# Fitting a helical minibinder to a PadR family regulator

The starting design is a 94-residue minibinder that lays its first two helices against a PadR family transcriptional regulator from the Parcubacteria group. Every structure and binding outcome here is computed, not measured.

Target sequence: MEPIERFKNSFQEGNLWIYILSLGREVEVKERDVTRLIFEKFGFLPNNLMVKTVLFRLKNDGYISKEKFAGEKAYKTTPKGIEELKKMKSIVDETMEKIC

Starting binder: SDDDIDYTLDELSDRLEDSAYMNLDMIEKWLSENGMDKEFKAFLDRVQKETGGDAVKQARILIKFMEKHMIKDKDVRKAIKKAKRILKQYLAKQ

A model of the two together, with the target as the first chain:
């Protein structure tokens, strides 16, 4: 496996929380739509069972809220989740400045 | 108790799924504690392929894995019993 492909695997499916938190920043998101939305917006197709497991963990840890939308399980990203994205952005920005 | 509640089929389906996600979290932690954290994705890929996303098949595979590898943990034994109870209730109403 080439180094760039190893990076993509880690950055994308290895860190699904980033994309899940991003999707729920401003809107409620149906849980069943997450896998499709990640593909449509971010260009990779995660394992659906991994998506559901990460959703469960994020809810338990308070990064997303349990919601209902049209009678279905949904979520929205909490202020704690938004702050976690902000911390990640800071790390990425600082790292990229040093690399480049 | 939960045994006395007459859950609907939809409620049991939700409970079966939530039980599966809790069990997967336990499996991931166990794999990590045993230096096998990279194996979790491969495990999930196999479960998805073998079950096609079917909740009953998923529950059975996870219970089997936990019984084989993790049975010494008291919390794991409790999770197995809960998963089996929910599965039994679901199958009885199906």
């Amino acid at each position: 496996m080439e180094p760039i492909e190893r990076f993509k695997n880690s950055f994308q499916e290895g860190n699904l929380w980033i994309y899940i938190l991003s999707l729920g920043r401003e809107v409620e998101v149906k849980e069943r739509d997450v896998t499709r939305l990640i593909f449509e917006k971010f260009g990779f197709l995660p394992n659906n069972l991994m998506v559901k497991t990460v959703l469960f963990r994020l809810k338990n840890d308070g990064y997303i809220s349990k919601e209902k939308f049209a009678g279905e399980k949904a979520y929205k990203t909490t202020p704690k989740g938004i702050e976690e994205l902000k911390k990640m952005k800071s790390i990425v920005d600082e790292t990229m400045e040093k690399i480049c | 108790s939960d045994d006395d509640i007459d859950y609907t089929l939809d409620e049991l389906s939700d409970r079966l799924e939530d039980s599966a996600y809790m069990n997967l979290d336990m499996i991931e932690k166990w794999l990590s504690e045993n230096g096998m954290d990279k194996e979790f994705k491969a495990f999930l890929d196999r479960v998805q392929k073998e079950t096609g996303g079917d909740a009953v098949k998923q529950a059975r595979i996870l219970i089997k894995f936990m019984e084989k590898h993790m049975i010494k943990d008291k919390d794991v034994r409790k999770a197995i019993k809960k998963a089996k109870r929910i599965l039994k209730q679901y199958l009885a109403k199906q």

On binder helix 1, Y21, M22 and L24 cover a patch formed by the target's L49, K52 and F56. Acidic residues flank them, with the binder's D18 pairing with target K73, and its D25 and E28 with target R57. From helix 2, F40, L44 and V47 gather around target L49 and M50, while K41 reaches target E13 and M50, and D45 hydrogen-bonds to target N47.

Each round makes one substitution in the binder and compares the result with the running best, which is initially the starting design.

## Around target K73, M50 and R57

Round 1 tries D18E, lengthening the helix 1 aspartate that forms a salt bridge with target K73. The predicted call is no real difference. The glutamate lies against target F56, and the binder's D14 takes over the bridge to K73. With the charge conserved, this looks like an even exchange of contacts. The starting design stays.

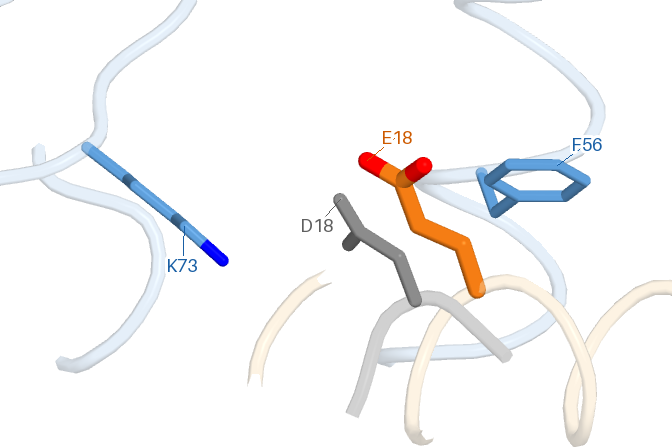
D18E near target F56 and K73, with the old side chain in gray, the new one in orange and target residues in blue. Here and below, any dashes link polar atoms that lie close in one sampled model; the text follows the consensus of the predictions, so the two can differ.

Round 2 moves to helix 2 with F40W, enlarging a ring that rests on target M50. As for predicted binding, it is essentially unaffected. The tryptophan only grazes M50, so its extra surface apparently goes unused, and F40 is retained.

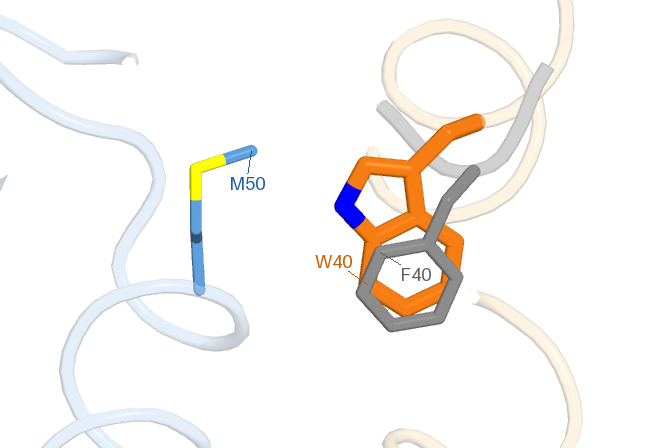
F40W beside target M50.

In round 3, D25L replaces a helix 1 aspartate that is salt-bridged to target R57. Predicted affinity increases relative to the running best, and D25L is carried forward. The leucine settles against target T53, F56 and R57. Nearby, the binder's D18 shifts to target F56, leaving target K73 to D14.

An exposed salt bridge often contributes little, because both partners are already well solvated by water. Leucine can instead cover a threonine methyl group, an aromatic ring and the hydrocarbon stem of an arginine, which is probably the better bargain here.

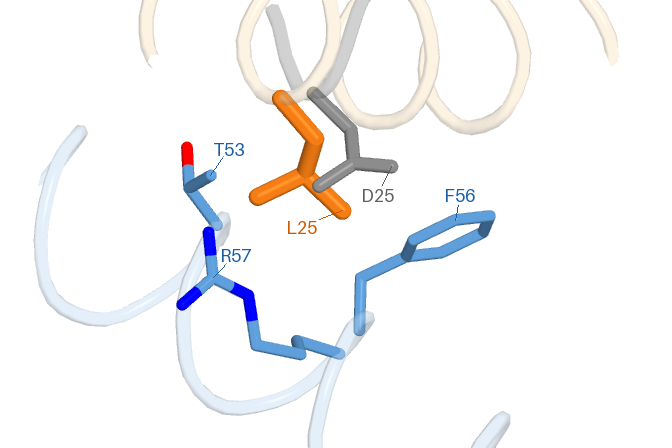
D25L with target T53, F56 and R57.

## The target helix from L49 to F56, and neighboring K73

Round 4 tests L44Q, at a helix 2 leucine that sits against target L49 and M50. Once this substitution is made, the modelled interaction is severely undermined, and it is dropped. The prediction yields no reliable placement of the binder, so there are no new contacts to read. A plausible cause is the cost of burying a polar amide against greasy side chains.

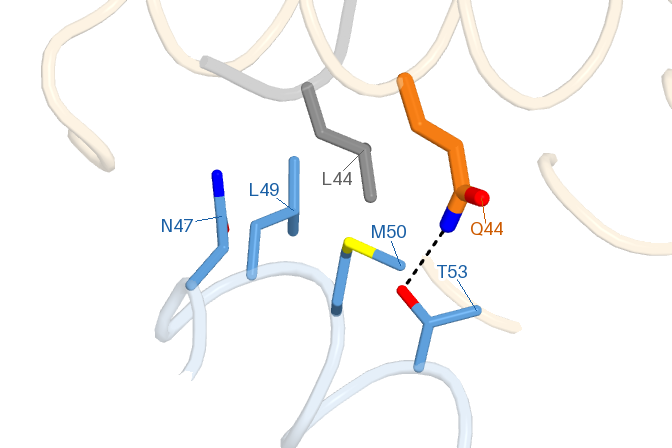
L44Q shown with target N47, L49, M50 and T53.

Round 5 brings L24V, shortening a helix 1 residue in contact with target L49. Going by the prediction, this probably leaves the binder holding the target more tightly, and L24V joins D25L in the running best. The valine touches both L49 and T53 of the target. On helix 2, the backbone of L44 gains a hydrogen bond to target N47, although K41 loses its packing against target E13. The smaller side chain may let the two helices seat more comfortably.

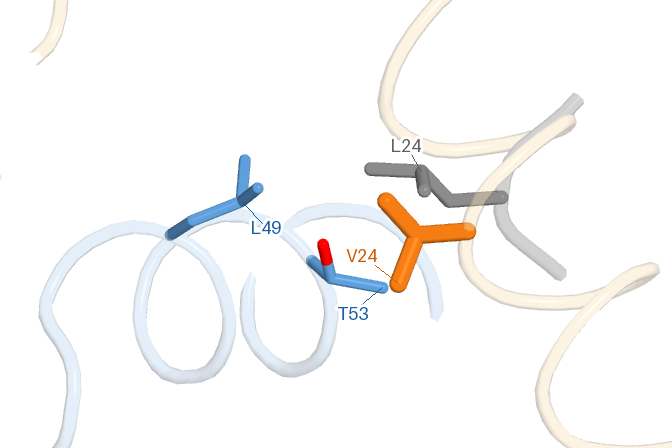
L24V next to target L49 and T53.

Round 6 is E17N, at a helix 1 glutamate that forms a salt bridge with target K73 in the running best. The binder bearing it is predicted to underperform, so E17 stays. Asparagine makes no lasting contact with the target, presumably because it has neither the reach nor the negative charge to hold the lysine.

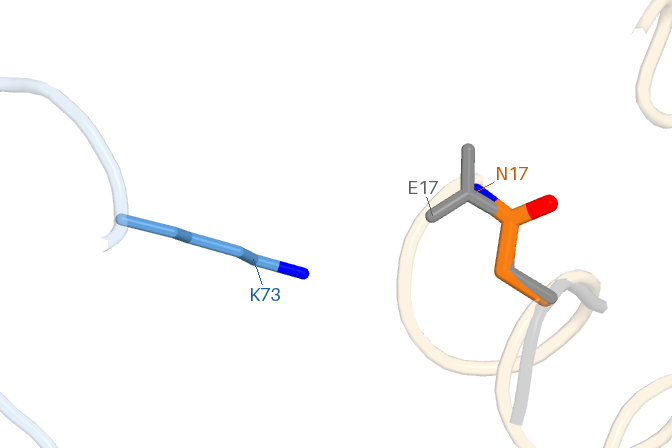
E17N and target K73.

Round 7 tries L44G, removing the side chain that lies on target L49 and M50. The computed call is worse, and the substitution is not kept. The backbone hydrogen bond to target N47 survives, but the hydrophobic contacts vanish. The binder's Q48 comes to rest on that same asparagine, and its D45 ends up near the like-charged target E13. Lost packing is the likely problem, perhaps compounded by glycine's tendency to loosen a helix.

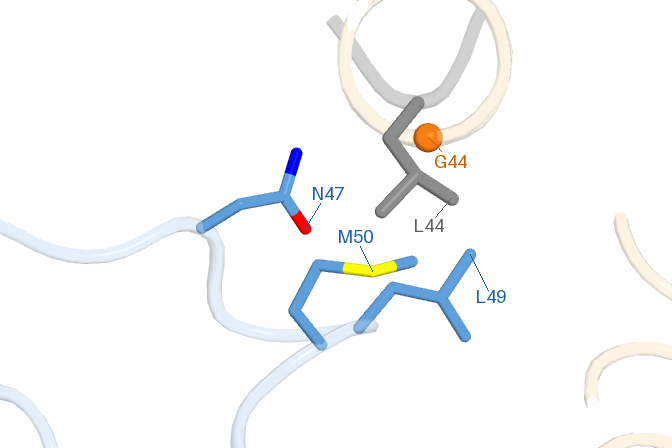
L44G facing target N47, L49 and M50.

In round 8, M22L changes the helix 1 methionine that leans on target F56. Here, modelled binding is about the same. Leucine takes up the same contact, while the binder's L25 loses its touch on that ring. Either nonpolar side chain seems adequate, and the running best keeps M22.

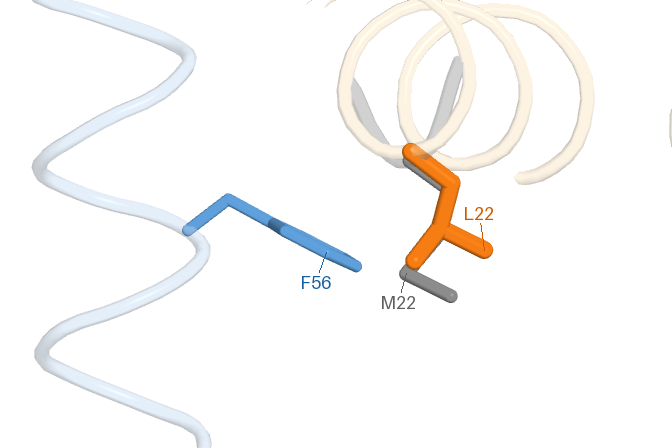
M22L beside target F56.

Round 9 tests L44V, putting a shorter, branched residue in place of the leucine that contacts target L49 and M50 and bonds through its backbone to target N47. With the running best as reference, computed affinity increases, so L44V is carried forward with L24V+D25L.

Valine keeps the backbone bond and the M50 contact but gives up L49, and the binder's Q48 now hydrogen-bonds to the backbone of that target leucine. Read alongside glutamine and glycine, this suggests that position 44 needs some nonpolar bulk, and that a compact side chain supplies it while leaving a neighbor room to engage.

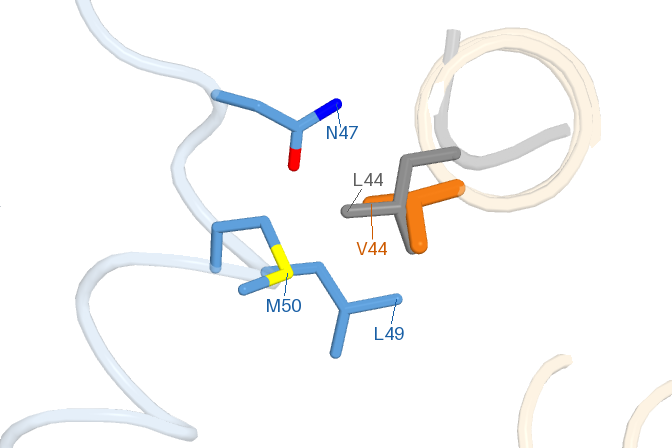
L44V with target N47, L49 and M50.

Round 10 makes Y21W, at the helix 1 tyrosine that stretches across target L49, K52, T53 and F56. With tryptophan in place, the predicted interaction is greatly weakened, and Y21 is retained. No trustworthy bound arrangement emerges, so contacts cannot explain the result. The broader ring may simply not fit the space that tyrosine occupies.

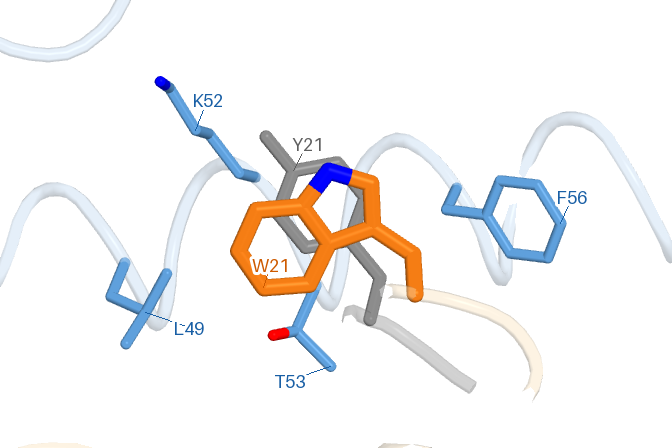
Y21W among target L49, K52, T53 and F56.

## Away from the interface

Round 11 tries D75N on binder helix 4, where the aspartate has no persistent contact with the target. The binder is expected to hold on about as tightly as before. Asparagine does not engage the target either, so the charge at this distant site probably matters little. D75 stays.

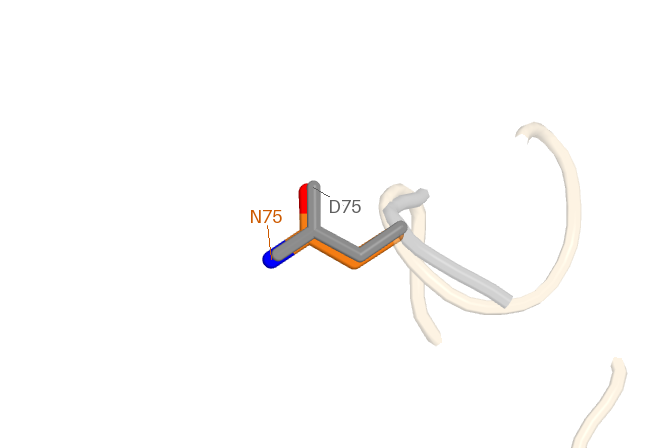
D75N on the binder, with no target residue near enough to be drawn.

## The F56 patch and the stretch from target N47 to T53

Round 12 is D18L, at the helix 1 aspartate now resting against target F56. In the prediction, the binder carrying it falls far short of the running best, and it is set aside. Leucine still touches F56, and over on helix 2, D45 moves close to the negatively charged target E13.

These contacts hardly account for so large a loss. Since glutamate is tolerated at position 18, one possibility is that negative charge near target K73 helps even without a direct salt bridge. The same swap of aspartate for leucine is favored at position 25, so its value depends on the surroundings.

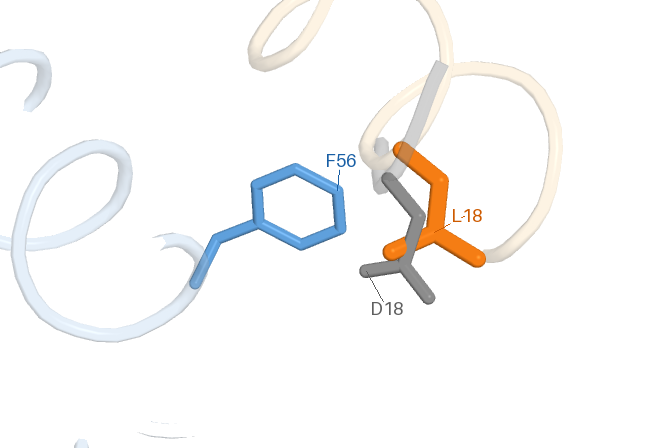
D18L next to target F56.

Round 13 tests V24N, at the helix 1 valine tucked against target L49 and T53. The modelled call is worse, and V24 remains. Asparagine forms a hydrogen bond to T53 but loses the nonpolar packing on both target residues. That bond probably fails to repay the lost contact and the cost of stripping water from the amide.

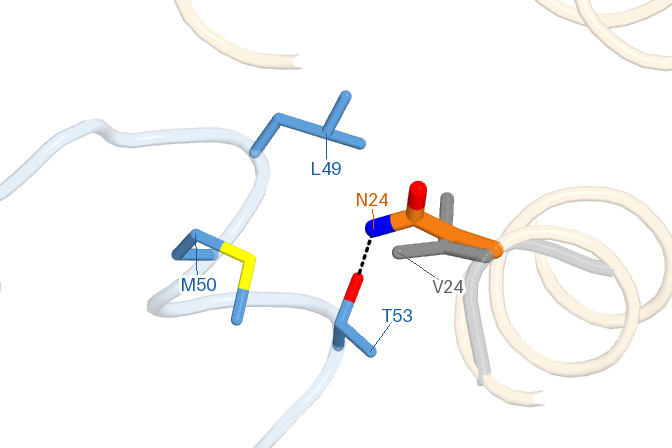
V24N with target L49, M50 and T53.

In round 14, Q48I replaces the helix 2 glutamine that lies along target N47 and hydrogen-bonds to the backbone of target L49. Predicted binding suffers heavily, so Q48 is kept. Isoleucine makes a nonpolar contact with L49, and the binder's V44 picks up packing against target N47, but the glutamine's hydrogen bond is gone.

Target L49 sits at the start of a helix, where backbone NH groups typically lack partners within the helix. Glutamine can satisfy such a group and isoleucine cannot, which may explain the loss.

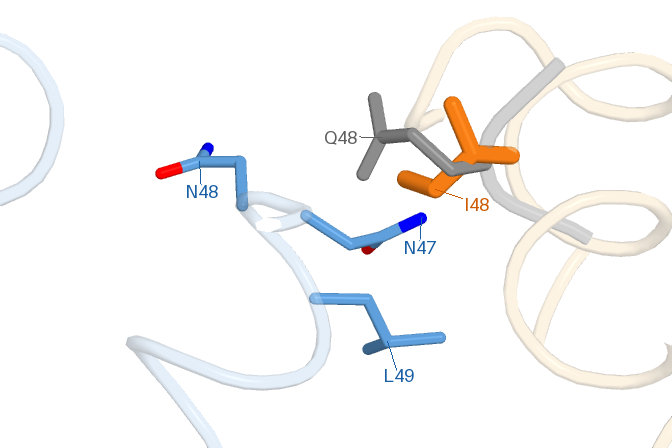
Binder substitution Q48I near target N47, N48 and L49.

Round 15 tries M22P, at the helix 1 methionine touching target F56. Expected affinity decreases sharply against the running best, and the substitution is discarded. Proline still meets F56, but its neighbors rearrange. The binder's D18 leaves that ring for target K73, D14 loses its bridge to the same lysine, and E17 gains one to target K52. Proline lacks the backbone NH that a helix relies on, so distortion of helix 1 is a likely cause, consistent with helix-friendly leucine being tolerated here.

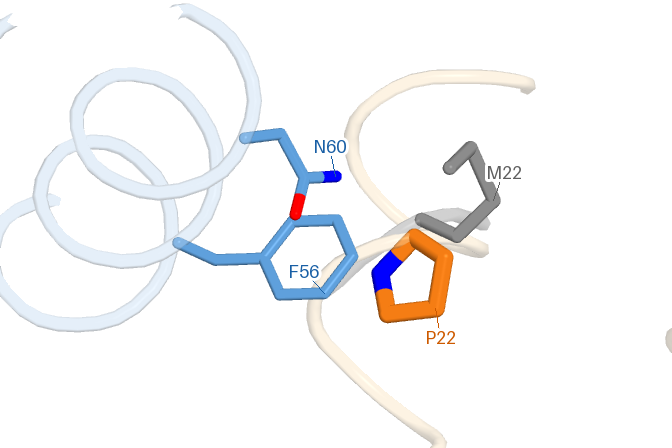
M22P shown with target F56 and N60.

Round 16 makes V47L, enlarging the helix 2 valine that contacts target L49. Once it is made, the computed interaction is weakened, and V47 stays. The new leucine also reaches L49, but the binder's V24 loses its contact with that residue, and D45 draws near the like charge of target E13. The added bulk may nudge the helices out of their preferred seating.

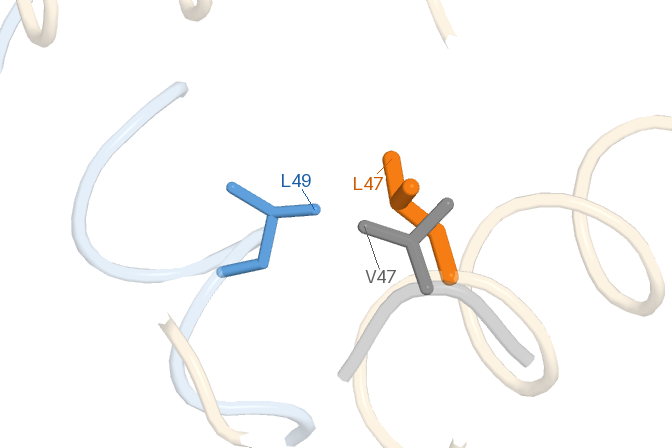
Binder substitution V47L beside target L49.

Round 17 tests V44N, at the valine that rests on target M50 and bonds through its backbone to target N47. The prediction is that this leaves the binder holding the target far less tightly, so V44 is retained. Asparagine keeps the backbone bond and touches both L49 and M50 of the target. Touching a surface is not the same as suiting it, however. As with glutamine at this position, the likely penalty is a polar amide pressed against nonpolar side chains.

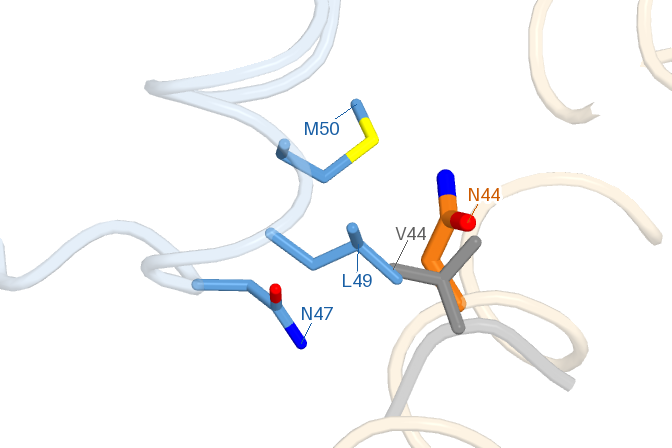
V44N facing target N47, L49 and M50.

## The interface as a whole

The best design overall is L24V+D25L+L44V. It is predicted to bind far better than the starting design, and its interface is modelled with confidence.

Final binder: SDDDIDYTLDELSDRLEDSAYMNVLMIEKWLSENGMDKEFKAFVDRVQKETGGDAVKQARILIKFMEKHMIKDKDVRKAIKKAKRILKQYLAKQ

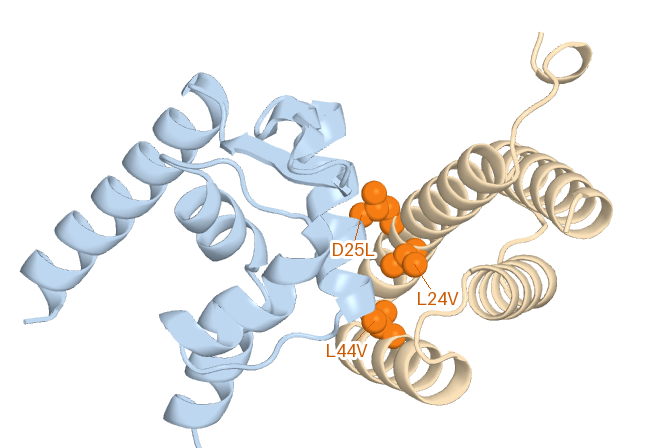
The final complex, with the target in pale blue, the binder in pale orange and the side chains that differ from the start as orange spheres.

The predictions favor a closely fitted nonpolar surface over the target's L49, M50, T53 and F56. On binder helix 1, that means tyrosine at 21, valine at 24, leucine at 25 and either methionine or leucine at 22. On helix 2, compact valines are preferred to leucines at 44 and 47, and phenylalanine at 40 does as well as tryptophan.

Around that core, they favor specific polar partners. Acidic residues at binder positions 14 and 17 pair with target K73, and an acid is also preferred to leucine at 18. Glutamine at binder position 48 bonds to the backbone of target L49. The binder's K41 pairs with target E13 and its D45 bonds to target N47, though positions 14, 41 and 45 are not tested directly.

The predictions argue against polar amides at binder positions 24 and 44, glycine at 44, proline at 22 and extra bulk at 21 or 47. They also discourage giving up the salt bridge at 17, or trading the polar residues at 18 and 48 for hydrophobic ones.